# An antibody against a helical face of a DUF1493 protein

The surface we are looking at is mostly helical, with a run of acidic side chains beside a patch of aromatic and aliphatic ones. It belongs to a DUF1493 domain-containing protein from Enterobacterales, and an antibody Fv covers it. All the structures and binding effects here are computed, and none is measured.

The target: MVNQGQDVEKEVFKLVETYNGRSLFSRKRFELRHDTDLNEDFRMAPEDAYELMESYVDKFDINPKTIHFERYFPESFSDPHDPLTIQLLIDSANAGRWLGK

The starting antibody: VH: QVQLQQSGPRLVRPSQTLSLTCAISGDASIDDINGWSWIRQSPSRGLEWLGRTRYLFMWRNDYAVSVKSRITVNPDTSRNQFTLQLNSVTPEDTALYYCARVKKVKYSYLKNYFDYWGQGTLVTVSS VL: QSALTQPASVSGSPGQSITISCTGTSSDVEYMNYVNWYQQHPDKAPKVLLYEVSKRPSGVSSRFSGSKSGNTASLTISGLQAEDQADYHCSSYANRRTNVFGGGTKLTVL

Folding the sequences together gives this model.
Amino acid sequence: MVNQGQDVEKEVFKLVETYNGRSLFSRKRFELRHDTDLNEDFRMAPEDAYELMESYVDKFDINPKTIHFERYFPESFSDPHDPLTIQLLIDSANAGRWLGK
Amino acid sequence: QVQLQQSGPRLVRPSQTLSLTCAISGDASIDDINGWSWIRQSPSRGLEWLGRTRYLFMWRNDYAVSVKSRITVNPDTSRNQFTLQLNSVTPEDTALYYCARVKKVKYSYLKNYFDYWGQGTLVTVSS
Amino acid sequence: QSALTQPASVSGSPGQSITISCTGTSSDVEYMNYVNWYQQHPDKAPKVLLYEVSKRPSGVSSRFSGSKSGNTASLTISGLQAEDQADYHCSSYANRRTNVFGGGTKLTVL
Repeated sequence: MVNQGQDVEKEVFKLVETYNGRSLFSRKRFELRHDTDLNEDFRMAPEDAYELMESYVDKFDINPKTIHFERYFPESFSDPHDPLTIQLLIDSANAGRWLGK
Repeated sequence: QVQLQQSGPRLVRPSQTLSLTCAISGDASIDDINGWSWIRQSPSRGLEWLGRTRYLFMWRNDYAVSVKSRITVNPDTSRNQFTLQLNSVTPEDTALYYCARVKKVKYSYLKNYFDYWGQGTLVTVSS
Repeated sequence: QSALTQPASVSGSPGQSITISCTGTSSDVEYMNYVNWYQQHPDKAPKVLLYEVSKRPSGVSSRFSGSKSGNTASLTISGLQAEDQADYHCSSYANRRTNVFGGGTKLTVL
């Protein structure tokens, strides 16, 4: 029996969507798009972003040692960061390896 | 193929710090995707999970609420081992202490289990 | 999940089936989807039998099976054998990041 390929885009949005409306002080749902930066736009707490990335690398079999989390969620709130976009997650999952910096 | 070897003192005085070490050998590295936990066992409390250290993108530690103010679990990548420190011990901390590997199962960090255990170290806290 | 309750002891005769229960608090029933079971012989470390309620790691006999209903998980041992005499522990999550064990069940094979 030939297995059907996985819809990576749908699964990535589904994963990120589980964190929508989780803020203690805001229950408002954010409209997620491919260019949504999980830090700058979606404003994920670093703890939640860490858990999302843990689930992501496990789900898509991506080597977590190639991901430098601090580049996307630096310890200092004011430090510059690289964008962690939903598109980056999709592209990396399709490539089978991390495509970010 | 993985072995966890424990070491540390068997007698600790009240108010002191209990320190134990778990050395990892075989086909495992402390910085792989698995977790590394301390669990203790006593007749009155049964098995009690104490805490875990885990490397994924960075080291993360999680501790049982009952000991959170007193416990530290530290990885040591250079020696392929991890340690338990439990401060301000009382006789109620007397127990058989185990280290264990947390085997990660795909799709969720909640899907895991303890697949390798150390031999156990009986620690008595007494004057 | 703040506590997991197990019977203190159960017994059975060789060839019979027995069931050991593990009941959580009603407040967090979804963590009962992640119950693990461990067998512990005297003077030995625990050994995993089942994870995620009913899944068996490689090398565990199909005589060990698991199920859940609501906030109660069950371990069933079929074709009971003398070497099954041991302590049995369930575990789950107290919250997203912390674990809890049941009090343990002593199985006696008569």

HC and LC mark antibody heavy- and light-chain residues, numbered sequentially along each chain; residues without a prefix are the target's. Each trial makes a mutation in the reference, our best design so far.

## HC CDR2 and LC CDR3

We begin with HC F57Y. The phenylalanine nestles among target Y50, M53, E54, V57, P64, I67 and F69. Computed binding goes down sharply. The variant has no reliable placement on the target, perhaps because this largely hydrophobic pocket cannot accommodate a hydroxyl.

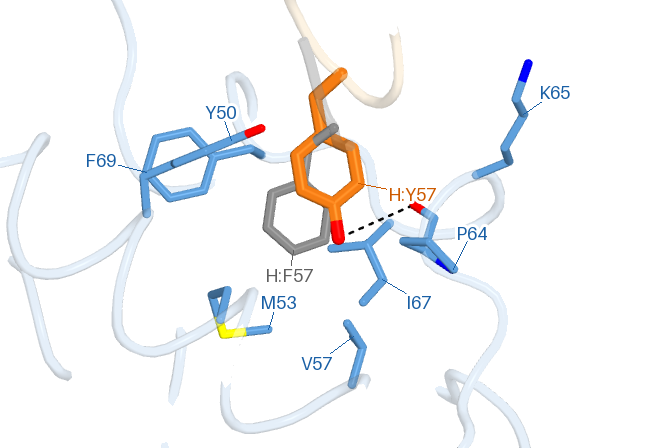
HC F57Y near Y50, M53 and F69, with the old side chain gray, the new one orange and target residues blue. Only one of the repeated predictions is pictured each time, with dashes for its possible hydrogen bonds; the description keeps to bonds found in a majority of the models.

Trial 2, LC R97Y, replaces an arginine that forms a salt bridge with E47. It scores above the reference, so we carry it forward. The tyrosine lies against E51 and E54 and hydrogen-bonds to E54, while HC R54 and the HC L56 backbone gain hydrogen bonds to Y50. Both loops may be settling more snugly.

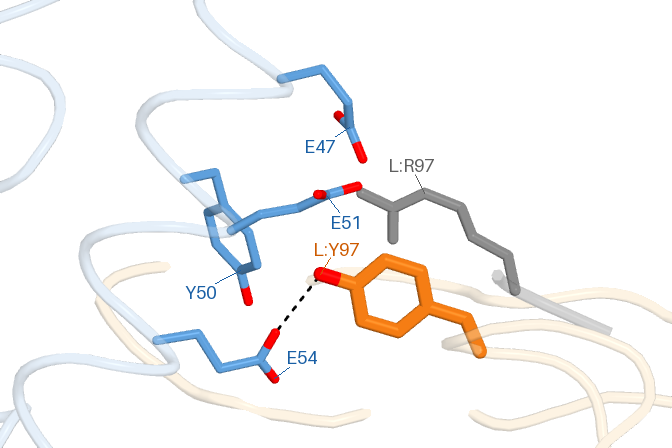
LC R97Y with E47, Y50, E51 and E54.

Next door, LC R96Y removes an arginine that touches E51, pairs with E54, and hydrogen-bonds to S55 and the E51 backbone. The result is far below the reference. No dependable complex emerges, and a ring is probably a poor substitute for a flexible cation among these acids.

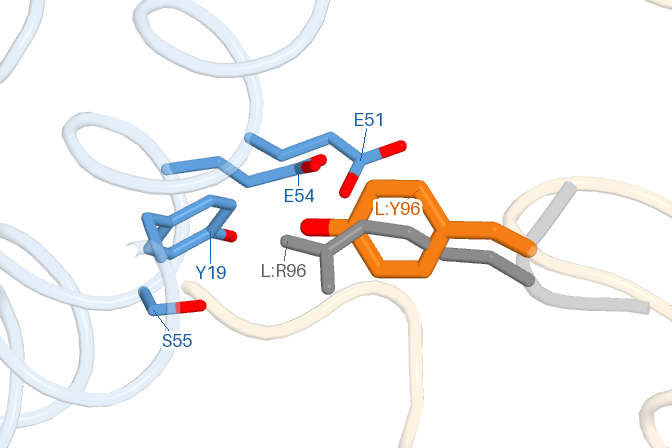
LC R96Y laid onto the earlier pose, beside E51, E54 and S55.

## Across the heavy-chain loops

Trial 4 is HC K106Y, in CDR3, where the lysine only grazes D58 and D61. Computed binding drops steeply, and the antibody's position becomes uncertain. Such light contacts hardly explain the loss, though attraction between charges may matter at a distance.

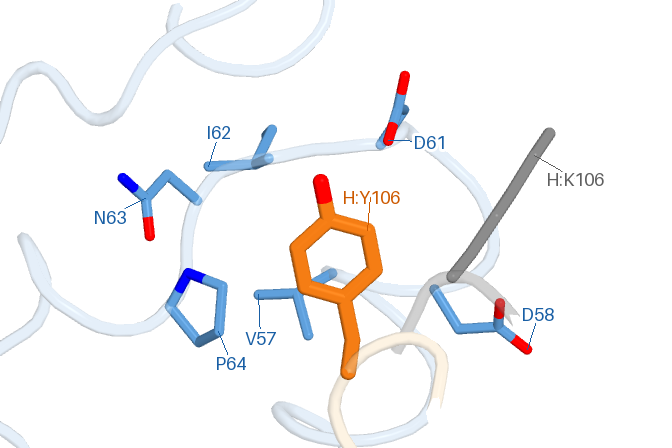
HC K106Y laid onto the earlier pose, near D58 and D61.

In CDR2, HC L56V shortens a leucine that rests on E54 and P64 and makes a backbone hydrogen bond to Y50. This scores far below the reference. Valine keeps only P64, and LC Y97 loses its packing against E54. Despite gains elsewhere, the leucine's reach seems to be missed.

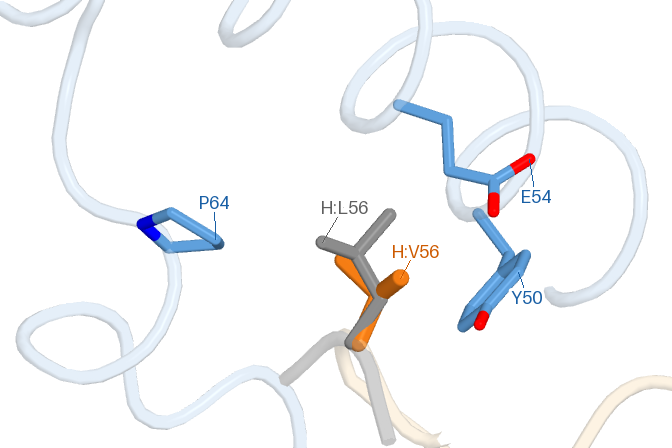
HC L56V with Y50, E54 and P64.

Trial 6 repeats HC F57Y, now with LC Y97 present and the phenylalanine in the same pocket. Again computed binding goes far down, with no trustworthy pose. The light-chain change apparently does nothing to make the hydroxyl acceptable.

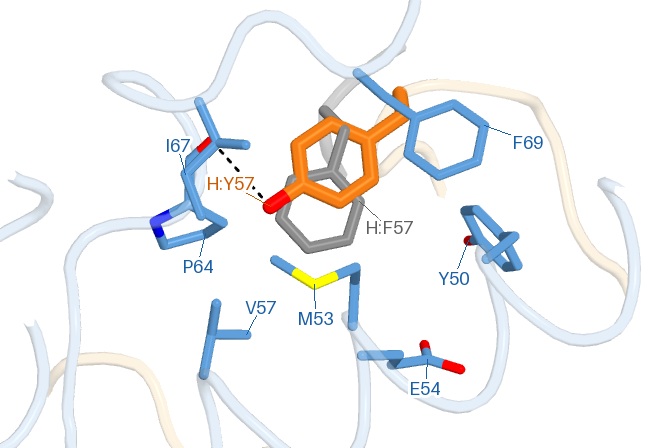
HC F57Y among Y50, M53, V57, I67 and F69.

Over in CDR1, HC D31E lengthens an aspartate whose backbone hydrogen-bonds to K65. Computed binding holds about level, and the reference stays. Glutamate only brushes K65, but HC I33 now leans on that lysine, which may compensate.

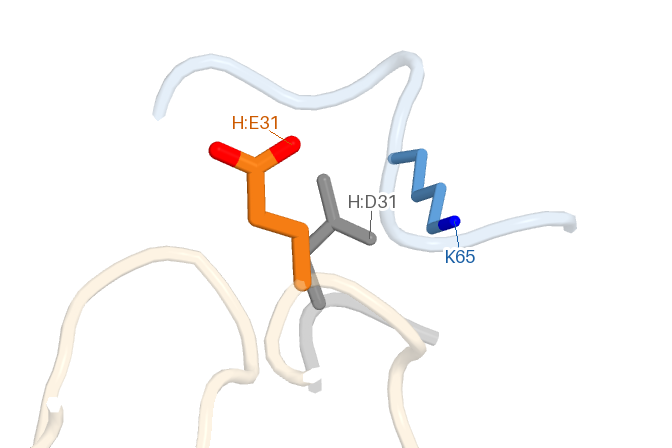
HC D31E beside K65.

Trial 8, HC S108Y, changes a CDR3 serine that scarcely reaches D58. It scores alongside the reference and is not kept. The tyrosine lies against D58 and adds a backbone hydrogen bond to it, so extra contacts need not bring a predicted gain.

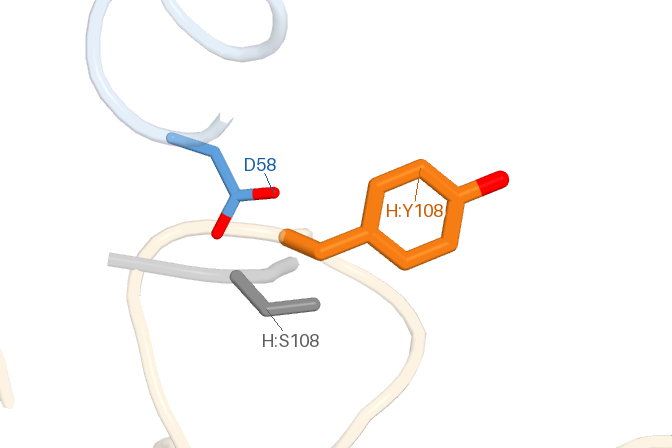
HC S108Y beside D58.

One position along, HC Y109P replaces a tyrosine resting on E54. Computed binding goes up, and this becomes the reference. Proline itself merely skims S55. Elsewhere, HC F57 gains a backbone-to-backbone hydrogen bond with F69, HC L56 packs against Y50, and HC D31 pairs with K65, although HC R54 and HC Y107 lose some contacts. Proline restricts the backbone, so the benefit plausibly comes from a loop shape that reseats its neighbours.

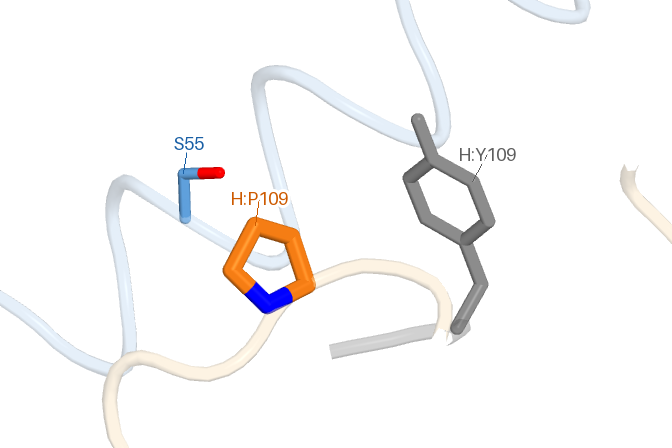
HC Y109P near S55, with the old binder laid onto the new pose.

Back in CDR2, HC R54T removes an arginine that forms a salt bridge with E54. Computed binding is essentially unchanged, and we keep the arginine. Threonine makes no lasting contact, but HC M58 picks up Y50 and HC Y107 picks up V57 and P64, possibly offsetting the loss.

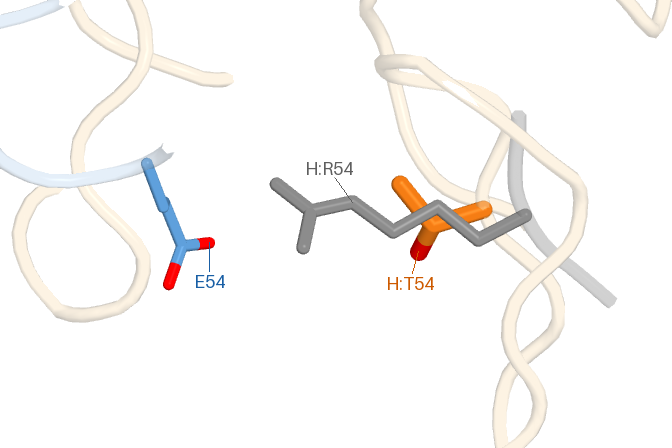
HC R54T beside E54.

## Around target P64 and E54

Trial 11 is HC I33F, at an isoleucine just within reach of P64. The variant scores above the reference and takes its place. Phenylalanine lies against both P64 and K65, suggesting that the longer side chain fills space that isoleucine leaves open.

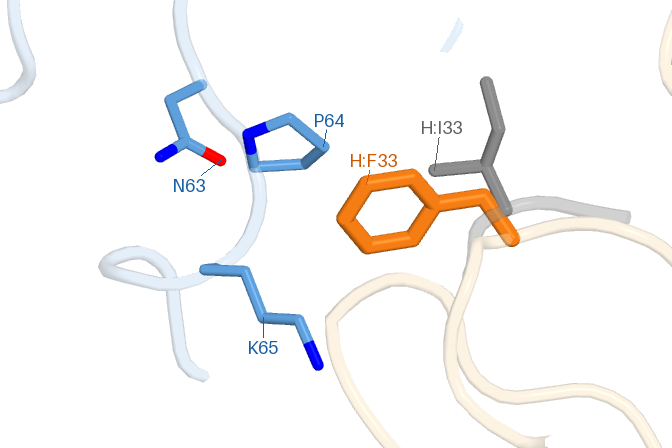
HC I33F with N63, P64 and K65.

With HC L56H we revisit the leucine that spans E54 and P64 and bonds to Y50 through its backbone. Computed binding falls a long way, and no convincing pose is found. A flat, polar histidine probably cannot reproduce the leucine's aliphatic fit.

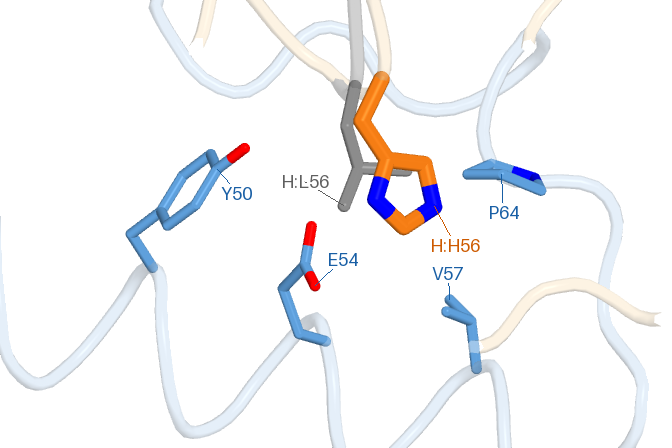
HC L56H with Y50, E54, V57 and P64.

Trial 13, HC R54K, swaps the arginine paired with E54 for another cation. It lands far below the reference. Lysine hardly meets E54, and the backbone bond between HC F57 and F69 disappears. Since threonine gives up the salt bridge without penalty, the disturbance at HC F57 is the likelier cause.

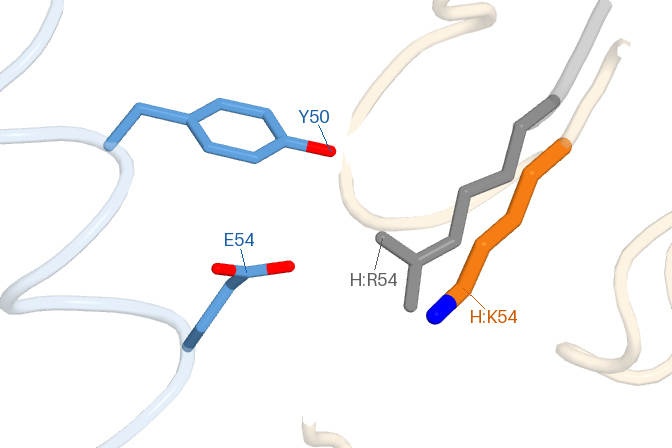
HC R54K with Y50 and E54.

Next, HC F33M replaces the ring lying on P64 and K65. The two designs score about equally, and phenylalanine stays. Methionine holds P64 without K65, which suggests that good packing on P64 is what sets both residues apart from isoleucine.

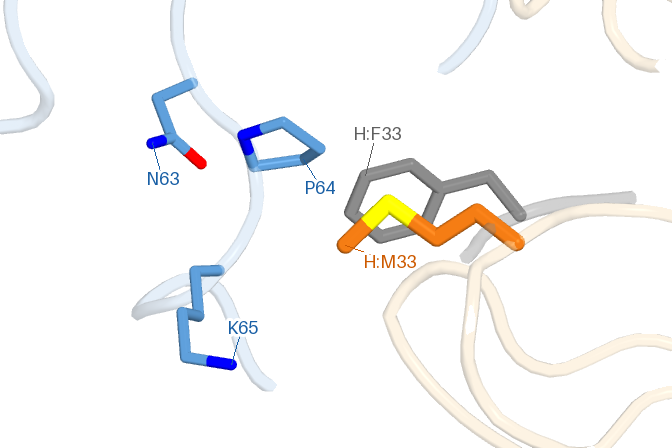
HC F33M with N63, P64 and K65.

## The acidic stretch and the neighbouring pocket

Trial 15, HC K104Y, takes out a CDR3 lysine that bridges to E54 and D58. Computed binding barely moves, so the reference stands. Tyrosine finds no steady partner, but new packing by HC M58 and HC Y107 may make up the difference.

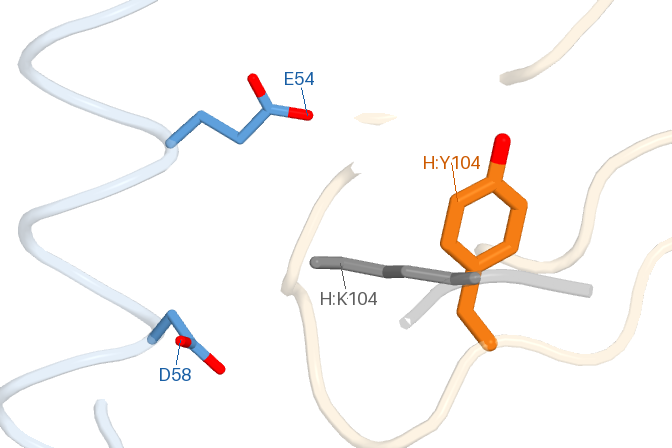
HC K104Y with E54 and D58.

Then comes LC R96I, at an arginine that now lies against E51 and forms a salt bridge with it. Computed binding goes down. Isoleucine preserves the packing but not the charge pair, which, together with the tyrosine result, points to a need for positive charge here.

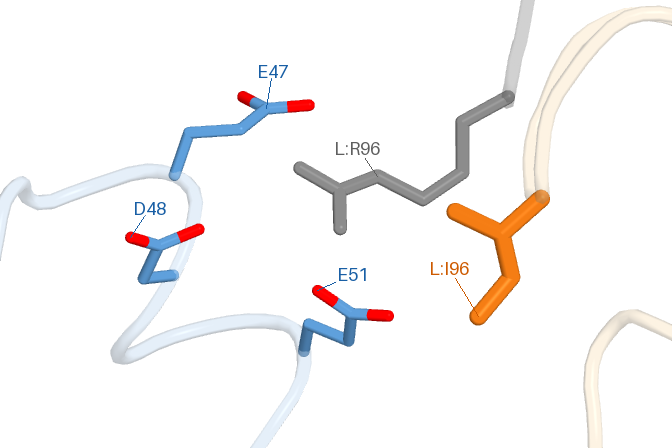
LC R96I with E47, D48 and E51.

In trial 17, HC F57K replaces the pocket phenylalanine, whose backbone now also bonds to F69. This scores far below the reference, and the antibody cannot be placed with confidence. Burying a charge while giving up the ring's packing is probably too costly.

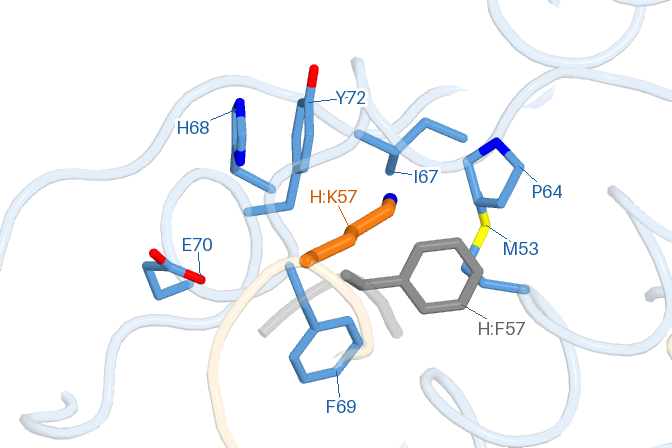
HC F57K laid onto the earlier pose, near M53, P64, I67 and F69.

Trial 18 is LC Y97K, at a tyrosine that in this reference rests on E47. Computed binding stays about the same, and tyrosine is retained. Lysine forms a salt bridge with E47, as the original arginine does. The contacts do not explain why it matches tyrosine when arginine falls short, though the surrounding design has changed.

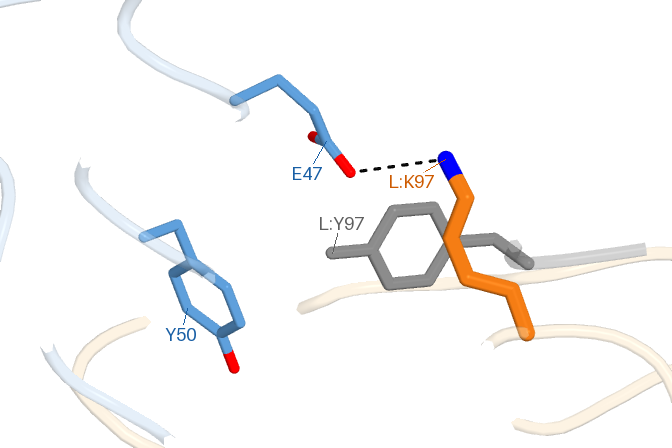
LC Y97K with E47 and Y50.

## What this surface asks of a binder

The best design carries LC R97Y, HC Y109P and HC I33F. It scores far above the starting antibody, and its interface is predicted with confidence.

Its sequence: VH: QVQLQQSGPRLVRPSQTLSLTCAISGDASIDDFNGWSWIRQSPSRGLEWLGRTRYLFMWRNDYAVSVKSRITVNPDTSRNQFTLQLNSVTPEDTALYYCARVKKVKYSPLKNYFDYWGQGTLVTVSS VL: QSALTQPASVSGSPGQSITISCTGTSSDVEYMNYVNWYQQHPDKAPKVLLYEVSKRPSGVSSRFSGSKSGNTASLTISGLQAEDQADYHCSSYANRYTNVFGGGTKLTVL

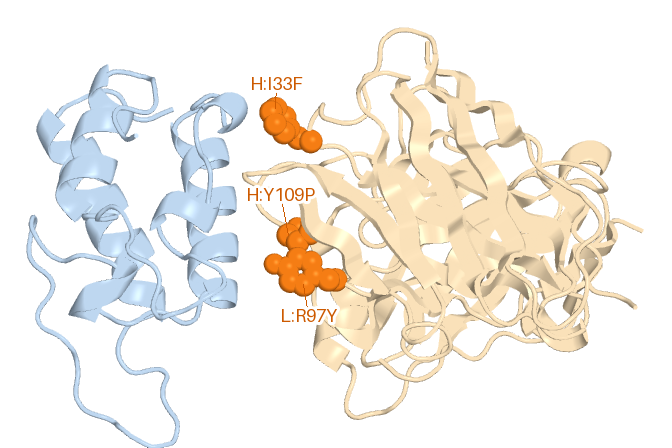
The whole final complex, with the target pale blue, the binder pale orange and side chains that differ from the start as orange spheres.

So what do the predictions favor? At the centre, they favor phenylalanine at HC 57, in the pocket lined by Y50, M53, V57, P64, I67 and F69, with leucine beside it at HC 56. They also favor a long hydrophobic side chain, phenylalanine or methionine, at HC 33 to cover P64, and proline at HC 109, probably for loop shape.

Along the acidic stretch, they favor arginine at LC 96 facing E51, lysine at HC 106 near D58 and D61, and tyrosine or lysine at LC 97. Not every salt bridge is needed: HC 104 accepts tyrosine, and HC 54 accepts threonine.

To preserve computed binding, avoid a hydroxyl or a charge at HC 57, a shorter or polar residue at HC 56, and loss of the cation at LC 96 or HC 106. Avoid lysine at HC 54 too, however conservative that mutation looks.